Designing an antibody Fv against a bacteriocin immunity protein

The target is a bacteriocin immunity protein from Candidatus Roizmanbacteria, or possibly one domain of it. Its binding site spans a helical surface and an adjoining loop.

Target sequence: MSYLNNSKLIVGNVAMDLQRAASELYTNNDKLALVFLNHATKAINRSTDKELLKIYKKNIVKNLSYSNNEERIKISDKINTLSNILLTGLI

The starting binder is an antibody Fv with these chains: VH: QVQLQQSAAELARPGASVKMSCKASGYTFTDYDIHWIKQRPGQGLEWIGYIDPYNGYTEYNQKFRDKTTLTADKSSSTAYMQLSSLTSEDSAVYYCARLANPESDEEYWGQGTLVTVSA VL: QAVVTQESALTTSPGETVTLTCRSSTGAIRPLDYVNWVQEKPDHLFTGLIGGADTRLPGVPARFSGSLIGDKAALTITGAQTEDEAIYFCALGTPYTGVFGGGTKLTVL

This is the structural model for those sequences.
């Protein structure tokens, strides 16, 4: 019970950080986006939920380089998609 | 004052293992990752990986994944790197570092540990 | 995996402005790449200079500045001094990984 509630709290906080990262990246605020992404990643890495970590690592953008605005927006969309995947799992 | 103090130089034979240490002082050890970096003469720097001392989480450069094991001991504020199946290619200076990141602008390097692999 | 390319060597004189560059094989360098600059002096003395492309780390002299110019990251030394003779590495990394460039040997004559 408390173990499950702790996992749900971690997921909720990470999903929020990812939403903020995606929003900041969408509006061309890359530095702040990276702060939120770093914070989310540290929280996931410190969790005991192996399935959560597997989902996160499978779906997070690992190569954050981009050549143009279109690619930047695609990175933002992928981050937001991961947030939605995590939130859908909260029932 | 933050300090990363690394263990003494190692002389090893091919096929052996060595384990070196990095003792942190002057900050909360579990709050920051410890990175490990390899420097061969004339080869520049290669990032090996990092460990989060909070729970032992690690990330490795693919090149070093089968070569290296990173561990940390919270009670002694010490991070460790073990190199296995040594070859002459492993002869290098190895650094531990607390690197700057998006949430922290502080950076500290250990003095390096020389590893010499010779027959 | 990204290959990070730097000039192998540059020569400058005391008082001159010199710019070192860093390029990624995977595309243009952006703030998301979290570029770091590190100085190595002769006794394996490593000092972090710049984090996040343009943030001078504590204690680093004001003559060092970082920027993104075009597709590259740049480290500029405005008014180089003889003690700036060193090897300079850039590193690209997200919070998860890192890749170093080959380093630039700066000579100040």

Numbering runs sequentially along each chain and follows no antibody scheme. Binder residues are labelled heavy or light, and numbered residues without either label belong to the target. All structures and binding effects described here are predicted by computation, not measured in a laboratory.

At the start, the heavy chain faces a largely basic, polar patch that includes Lys42, Asn45, Arg46 and Lys57. The light chain covers Leu25, Leu34 and the loop around Leu64. Each variant is made from, and compared with, the best design so far, called the working design.

The first variant combines heavy D33E with light L32Y. Heavy Asp33 forms a salt bridge with Lys42, while light Leu32 lies against Leu25, Asp30, Leu34, Leu64 and Tyr66. The predicted verdict is reduced binding. The longer glutamate finds no stable partner, and heavy Asp52 also loses its bridge to Lys42. The tyrosine keeps the leucine's contacts except Asp30. Disrupted charge pairing is a likely cause, although the substitutions are not tested separately.

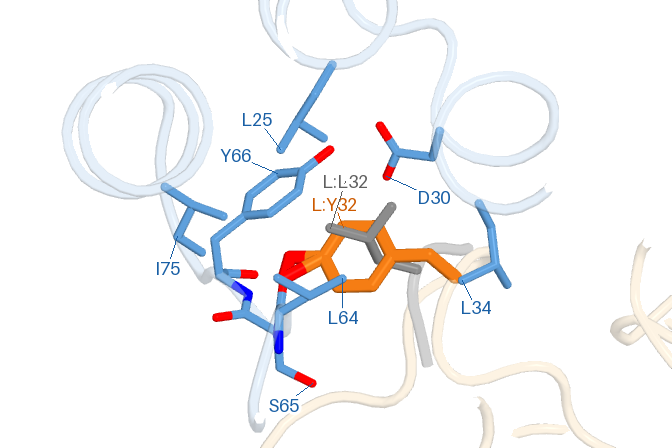
Light L32Y among target residues including Leu25, Leu34, Leu64 and Tyr66, with the old side chain gray, the new one orange and the target's residues blue. Each close-up shows one of several predicted models, with close polar atoms joined by dashes; some don't hold up in repeat predictions, and the text doesn't count them.

Heavy Y57T with light Y96L replaces tyrosines in both chains. Heavy Tyr57 rests on Asn45 and Leu53, and light Tyr96 on Thr41. Modelled binding deteriorates relative to the working design. The threonine hydrogen-bonds to the Asn45 backbone but no longer reaches Leu53, and the leucine only grazes Thr41. Lost packing at either position could be responsible.

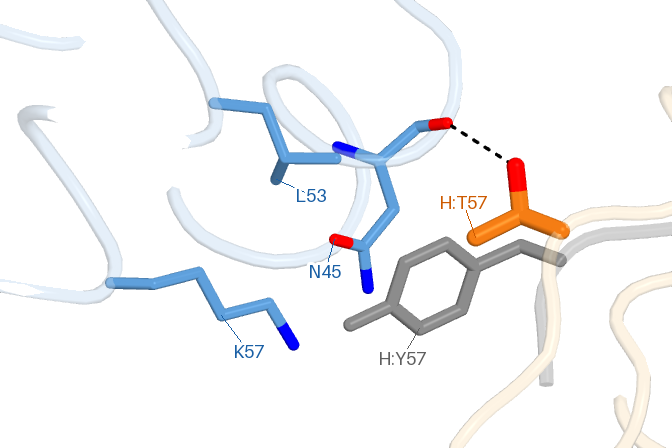
Heavy Y57T beside target Asn45, Leu53 and Lys57.

Light Y96N changes only the CDR-L3 tyrosine that touches Thr41. It is predicted to leave binding about the same. The asparagine makes no lasting target contact, which suggests that the tyrosine contributes little in this setting. The substitution is not kept.

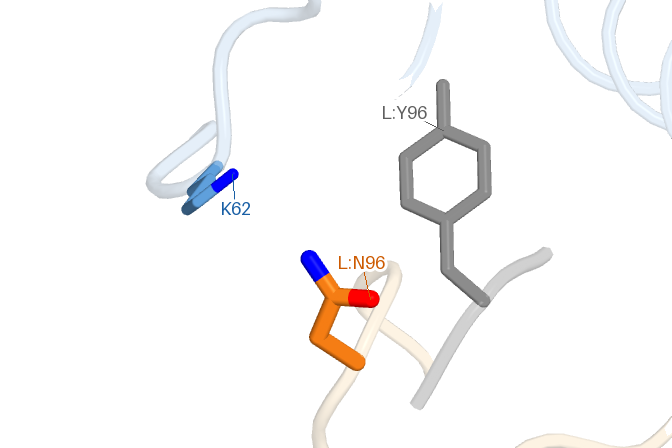
Light Y96N near target Lys62, with the old binder laid onto the new pose.

Heavy Y57S removes the CDR-H2 ring that covers Asn45 and Leu53. The computed verdict is weaker binding. Serine scarcely reaches Asn45 and loses Leu53, and the hydrogen bond from heavy Tyr50 to Asn45 disappears too. Since this substitution stands alone, it shows that the position matters, probably because a small side chain cannot span the same surface.

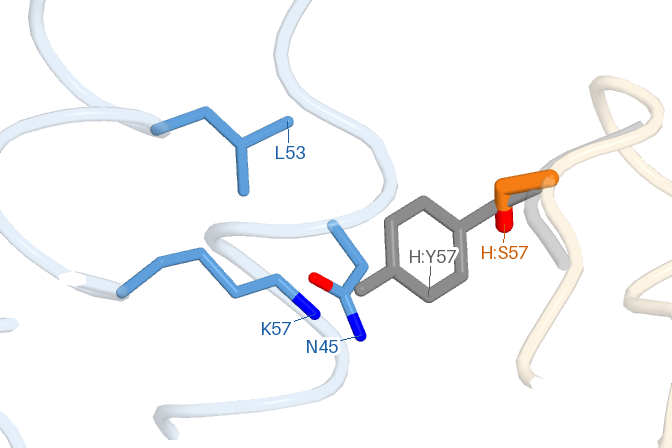
Heavy Y57S with target Asn45, Leu53 and Lys57.

Light R30M replaces a CDR-L1 arginine that leans on Tyr66 and hydrogen-bonds to the Ser67 backbone. Predicted binding holds steady, and the arginine stays in the working design. Methionine preserves the Tyr66 contact, but the Ser67 bond is lost, as is the bond from light Asp33 to Ser65. Packing may matter more here than these polar links.

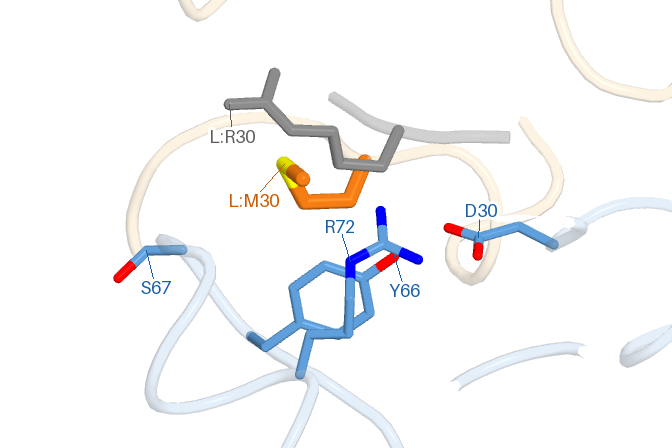
Light R30M near target Asp30, Tyr66, Ser67 and Arg72.

Light G52D adds an acidic side chain to a CDR-L2 glycine that just brushes Lys31. The variant is predicted to be a far poorer binder. It has no reliably modelled bound arrangement, so contacts cannot explain the loss. Although aspartate would complement the lysine's charge, there may be no room for it, or the loop may need a backbone shape that favors glycine.

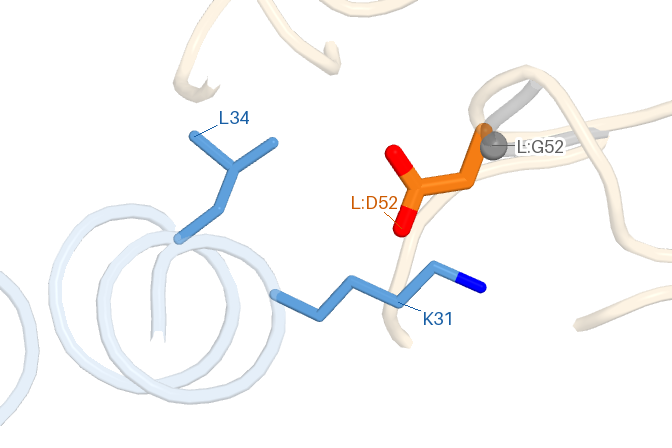
Light G52D near target Lys31 and Leu34, with the variant laid onto the earlier design's pose.

Heavy Y57M with light Y96L again exchanges the heavy tyrosine on Asn45 and Leu53 and the light tyrosine on Thr41. The predicted result is reduced binding. Methionine retains both contacts, but heavy Tyr50 loses its bond to Asn45, and the leucine only skims Thr41 and Ile60. Given the tolerance of light Y96N, a flexible chain may be a poor replacement for the heavy-chain ring, though the leucine could share the blame.

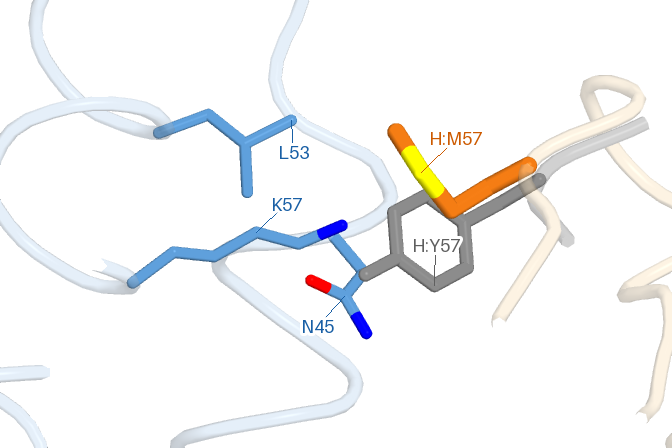
Heavy Y57M beside target Asn45, Leu53 and Lys57.

Light Y96W enlarges the aromatic side chain that sits on Thr41. Computed binding improves, and this variant becomes the working design. Tryptophan reaches Leu37, Ile60 and Leu64, while heavy Asp52 gains packing against Arg46. The broad indole ring probably helps by burying nonpolar surface that the tyrosine leaves uncovered.

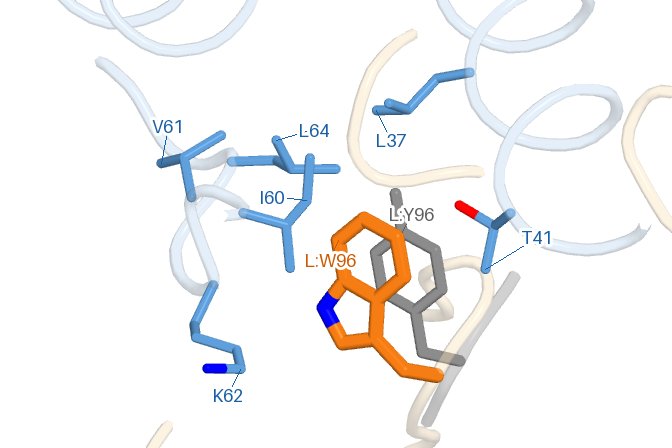
Light Y96W among target residues including Leu37, Thr41, Ile60 and Leu64.

Heavy Y57Q with light T26S alters the tyrosine on Asn45 and Leu53 and a CDR-L1 threonine that hydrogen-bonds to Ser65. The pair is predicted to make a much poorer binder. Serine keeps that hydrogen bond, whereas glutamine touches only Asn45, and heavy Asp52 loses its packing on Arg46. The contacts point toward the heavy substitution, in line with heavy Y57S, without isolating it.

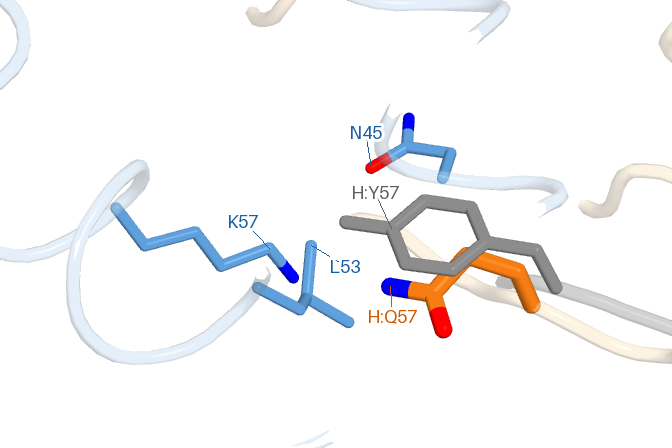
Heavy Y57Q with target Asn45, Leu53 and Lys57.

Heavy Y54W enlarges a CDR-H2 ring that lies against Arg46. The modelled verdict is essentially unchanged binding, and the tyrosine is retained. Tryptophan rests on the same arginine and gains no other partner, so its extra area appears to go unused.

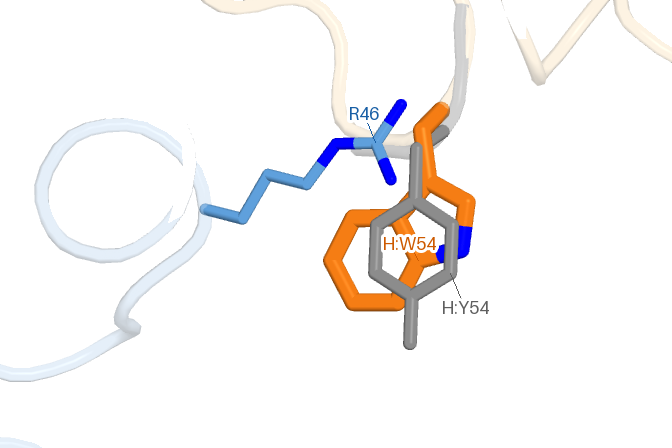
Heavy Y54W beside target Arg46.

Light P31G/D33N changes a CDR-L1 proline that contacts Asp30 and an aspartate that hydrogen-bonds to Ser65. Predicted binding improves over the working design, and both substitutions are carried forward. The glycine makes only glancing contacts, while the asparagine bonds to the Leu64 backbone. The backbone of light Gly52 now bonds to Lys31 and light Trp96 reaches Lys62, although the hydrogen bonds from heavy Tyr50 to Asn45 and light Arg30 to Ser67 are lost. A more flexible loop may settle better, or removing negative charge near the target's Asp30 may help. Neither substitution can be credited alone.

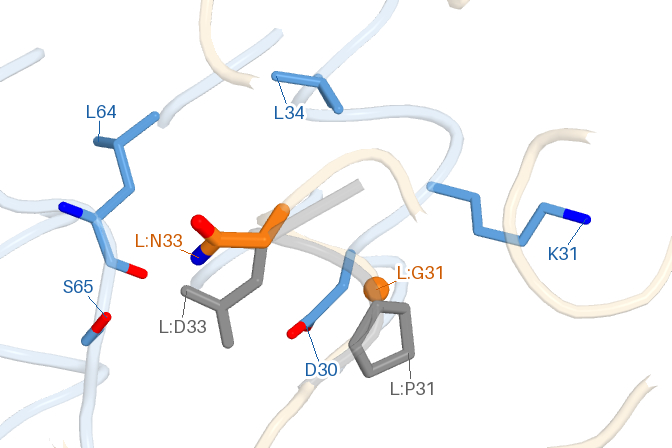
Light P31G/D33N with target Asp30, Lys31, Leu34, Leu64 and Ser65.

Light P95L/W96Y changes neighbors in CDR-L3. Light Pro95 now touches Thr41, and light Trp96 contacts Leu37, Thr41, Ile60, Lys62 and Leu64. The variant is expected to bind about as well as the working design and is not adopted. Leucine takes over Leu37 and Ile60, while tyrosine lies along Thr41, Asn45 and Lys57 and hydrogen-bonds to Asn45. CDR-L1 also rearranges its bonds to the target loop, and light Thr94 leaves Leu64. The gains and losses seem to cancel.

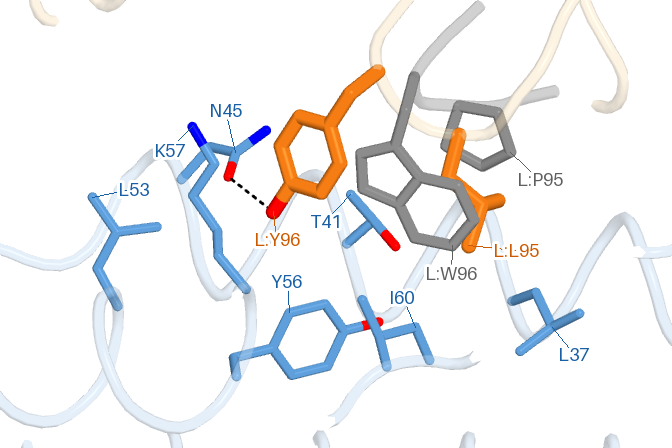
Light P95L/W96Y among target residues including Leu37, Thr41, Asn45, Lys57 and Ile60.

Heavy Y54D puts an acid in place of the ring against Arg46. The computed verdict is reduced binding, even though the aspartate still touches Arg46 and adds a salt bridge. Since tryptophan is tolerated here, a broad aromatic face seems to be what matters. Arg46 already pairs with heavy Asp52, so a second acid may not repay the cost of shedding its water.

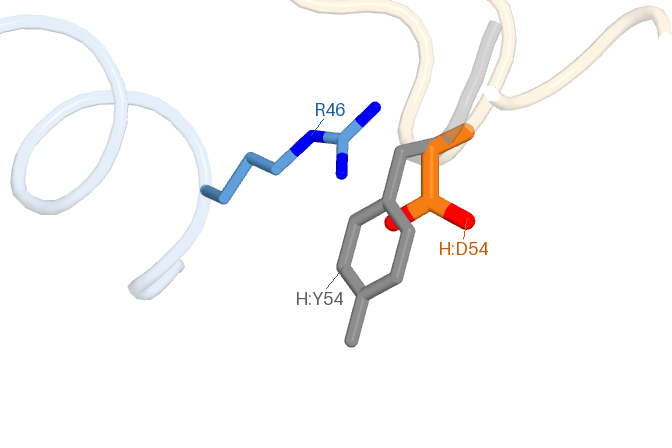
Heavy Y54D beside target Arg46.

Light G27L adds bulk at a CDR-L1 glycine in faint contact with Ser67. Modelled binding declines. Leucine settles against Ser65 and new backbone hydrogen bonds form with Leu64 and Tyr66, but light Thr26 loses its bond to Ser65 and light Asn33 its bond to Leu64. The loop apparently accommodates the side chain by taking a less favorable shape.

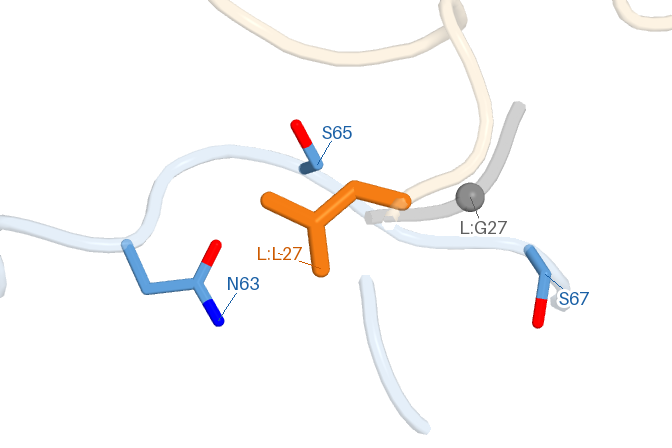
Light G27L near target Asn63, Ser65 and Ser67.

Light W96Y alone restores the original residue where tryptophan contacts Leu37, Thr41, Ile60, Lys62 and Leu64. It is predicted to leave binding roughly unchanged, so the tryptophan remains. Tyrosine now meets Thr41, Asn45, Tyr56, Lys57 and Ile60, and both it and heavy Tyr50 hydrogen-bond to Asn45, while light Asn33 loses its bond to Leu64. Tryptophan's earlier advantage therefore seems to depend on context: with CDR-L1 altered, tyrosine finds a comparable set of contacts. The result also suggests that light P95L adds little alongside this tyrosine.

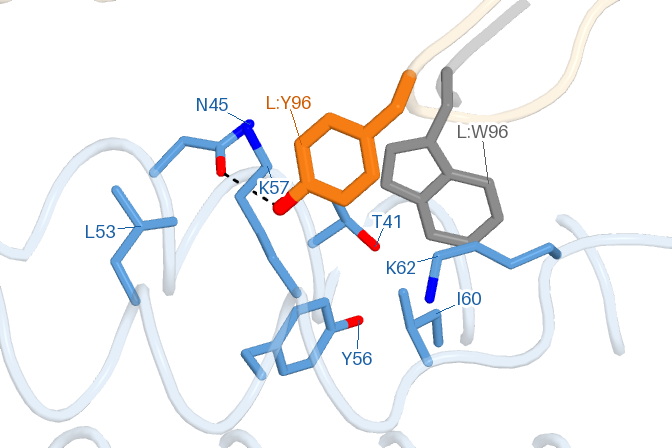
Light W96Y among target residues including Thr41, Asn45, Tyr56, Lys57 and Ile60.

Heavy Y57K/P102A changes CDR-H2 and CDR-H3 together. Heavy Tyr57 covers Asn45 and Leu53 and by now also hydrogen-bonds to the target's Lys57, while heavy Pro102 sits against Leu34, Val35 and Asn38. The predicted verdict is greatly reduced binding. The new lysine loses Leu53 and brings a positive charge close to the target's Lys57. Alanine gives up Asn38, and heavy Glu103 loses its bond to Asn38 and its packing on His39. Charge repulsion and a looser CDR-H3 fit may both contribute.

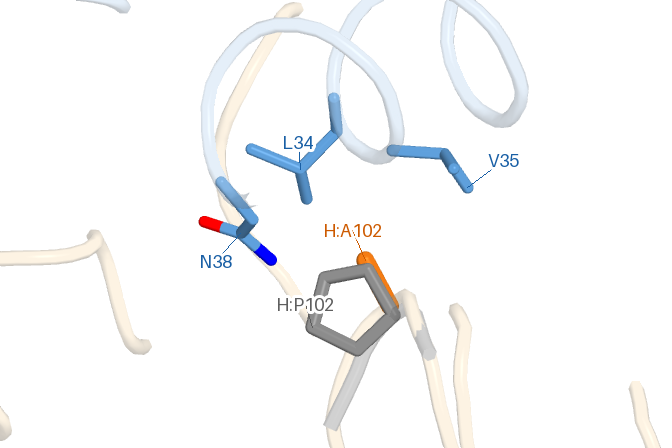
Heavy P102A beside target Leu34, Val35 and Asn38.

The best design overall carries light P31G/D33N/Y96W and an unaltered heavy chain. It is predicted to bind better than the starting Fv, and its interface is modelled with confidence.

Final sequence: VH: QVQLQQSAAELARPGASVKMSCKASGYTFTDYDIHWIKQRPGQGLEWIGYIDPYNGYTEYNQKFRDKTTLTADKSSSTAYMQLSSLTSEDSAVYYCARLANPESDEEYWGQGTLVTVSA VL: QAVVTQESALTTSPGETVTLTCRSSTGAIRGLNYVNWVQEKPDHLFTGLIGGADTRLPGVPARFSGSLIGDKAALTITGAQTEDEAIYFCALGTPWTGVFGGGTKLTVL

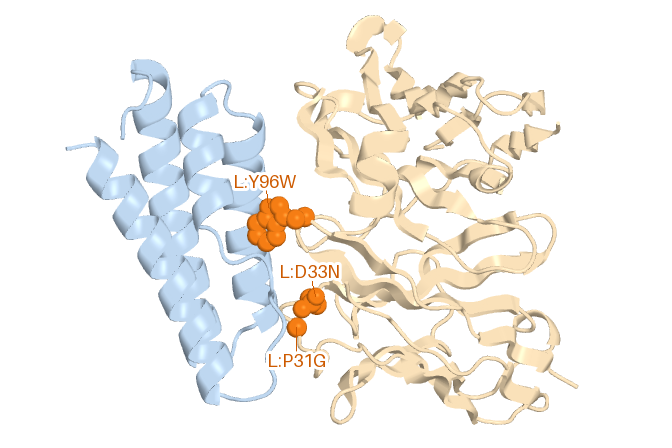
The whole final complex, with the target pale blue, the binder pale orange and the side chains that differ from the start as orange spheres.

On the heavy side, the predictions favor keeping the acids that meet the target's basic patch: heavy Asp33 and heavy Asp52 at Lys42, the latter also at Arg46, and heavy Glu59 at Lys57. Beside them they favor aromatic rings, with tyrosine or tryptophan at heavy position 54 and tyrosine at heavy position 57, where every variant with a replacement fares worse. Heavy Pro102 and heavy Glu103 cover the helix around Asn38.

On the light side, the predictions favor nonpolar cover for the target's leucines, supplied by light Leu32 and light Trp96, with tyrosine an equal alternative to the tryptophan once CDR-L1 is altered. That loop does best with light Gly31 and light Asn33 together, while light position 30 accepts either arginine or methionine against Tyr66. The changes to avoid are bulk at light Gly27, an acid at light Gly52 or heavy Tyr54, and loss of the heavy Tyr57 ring. Paired substitutions also caution against lengthening heavy Asp33 or placing a positive charge beside the target's Lys57.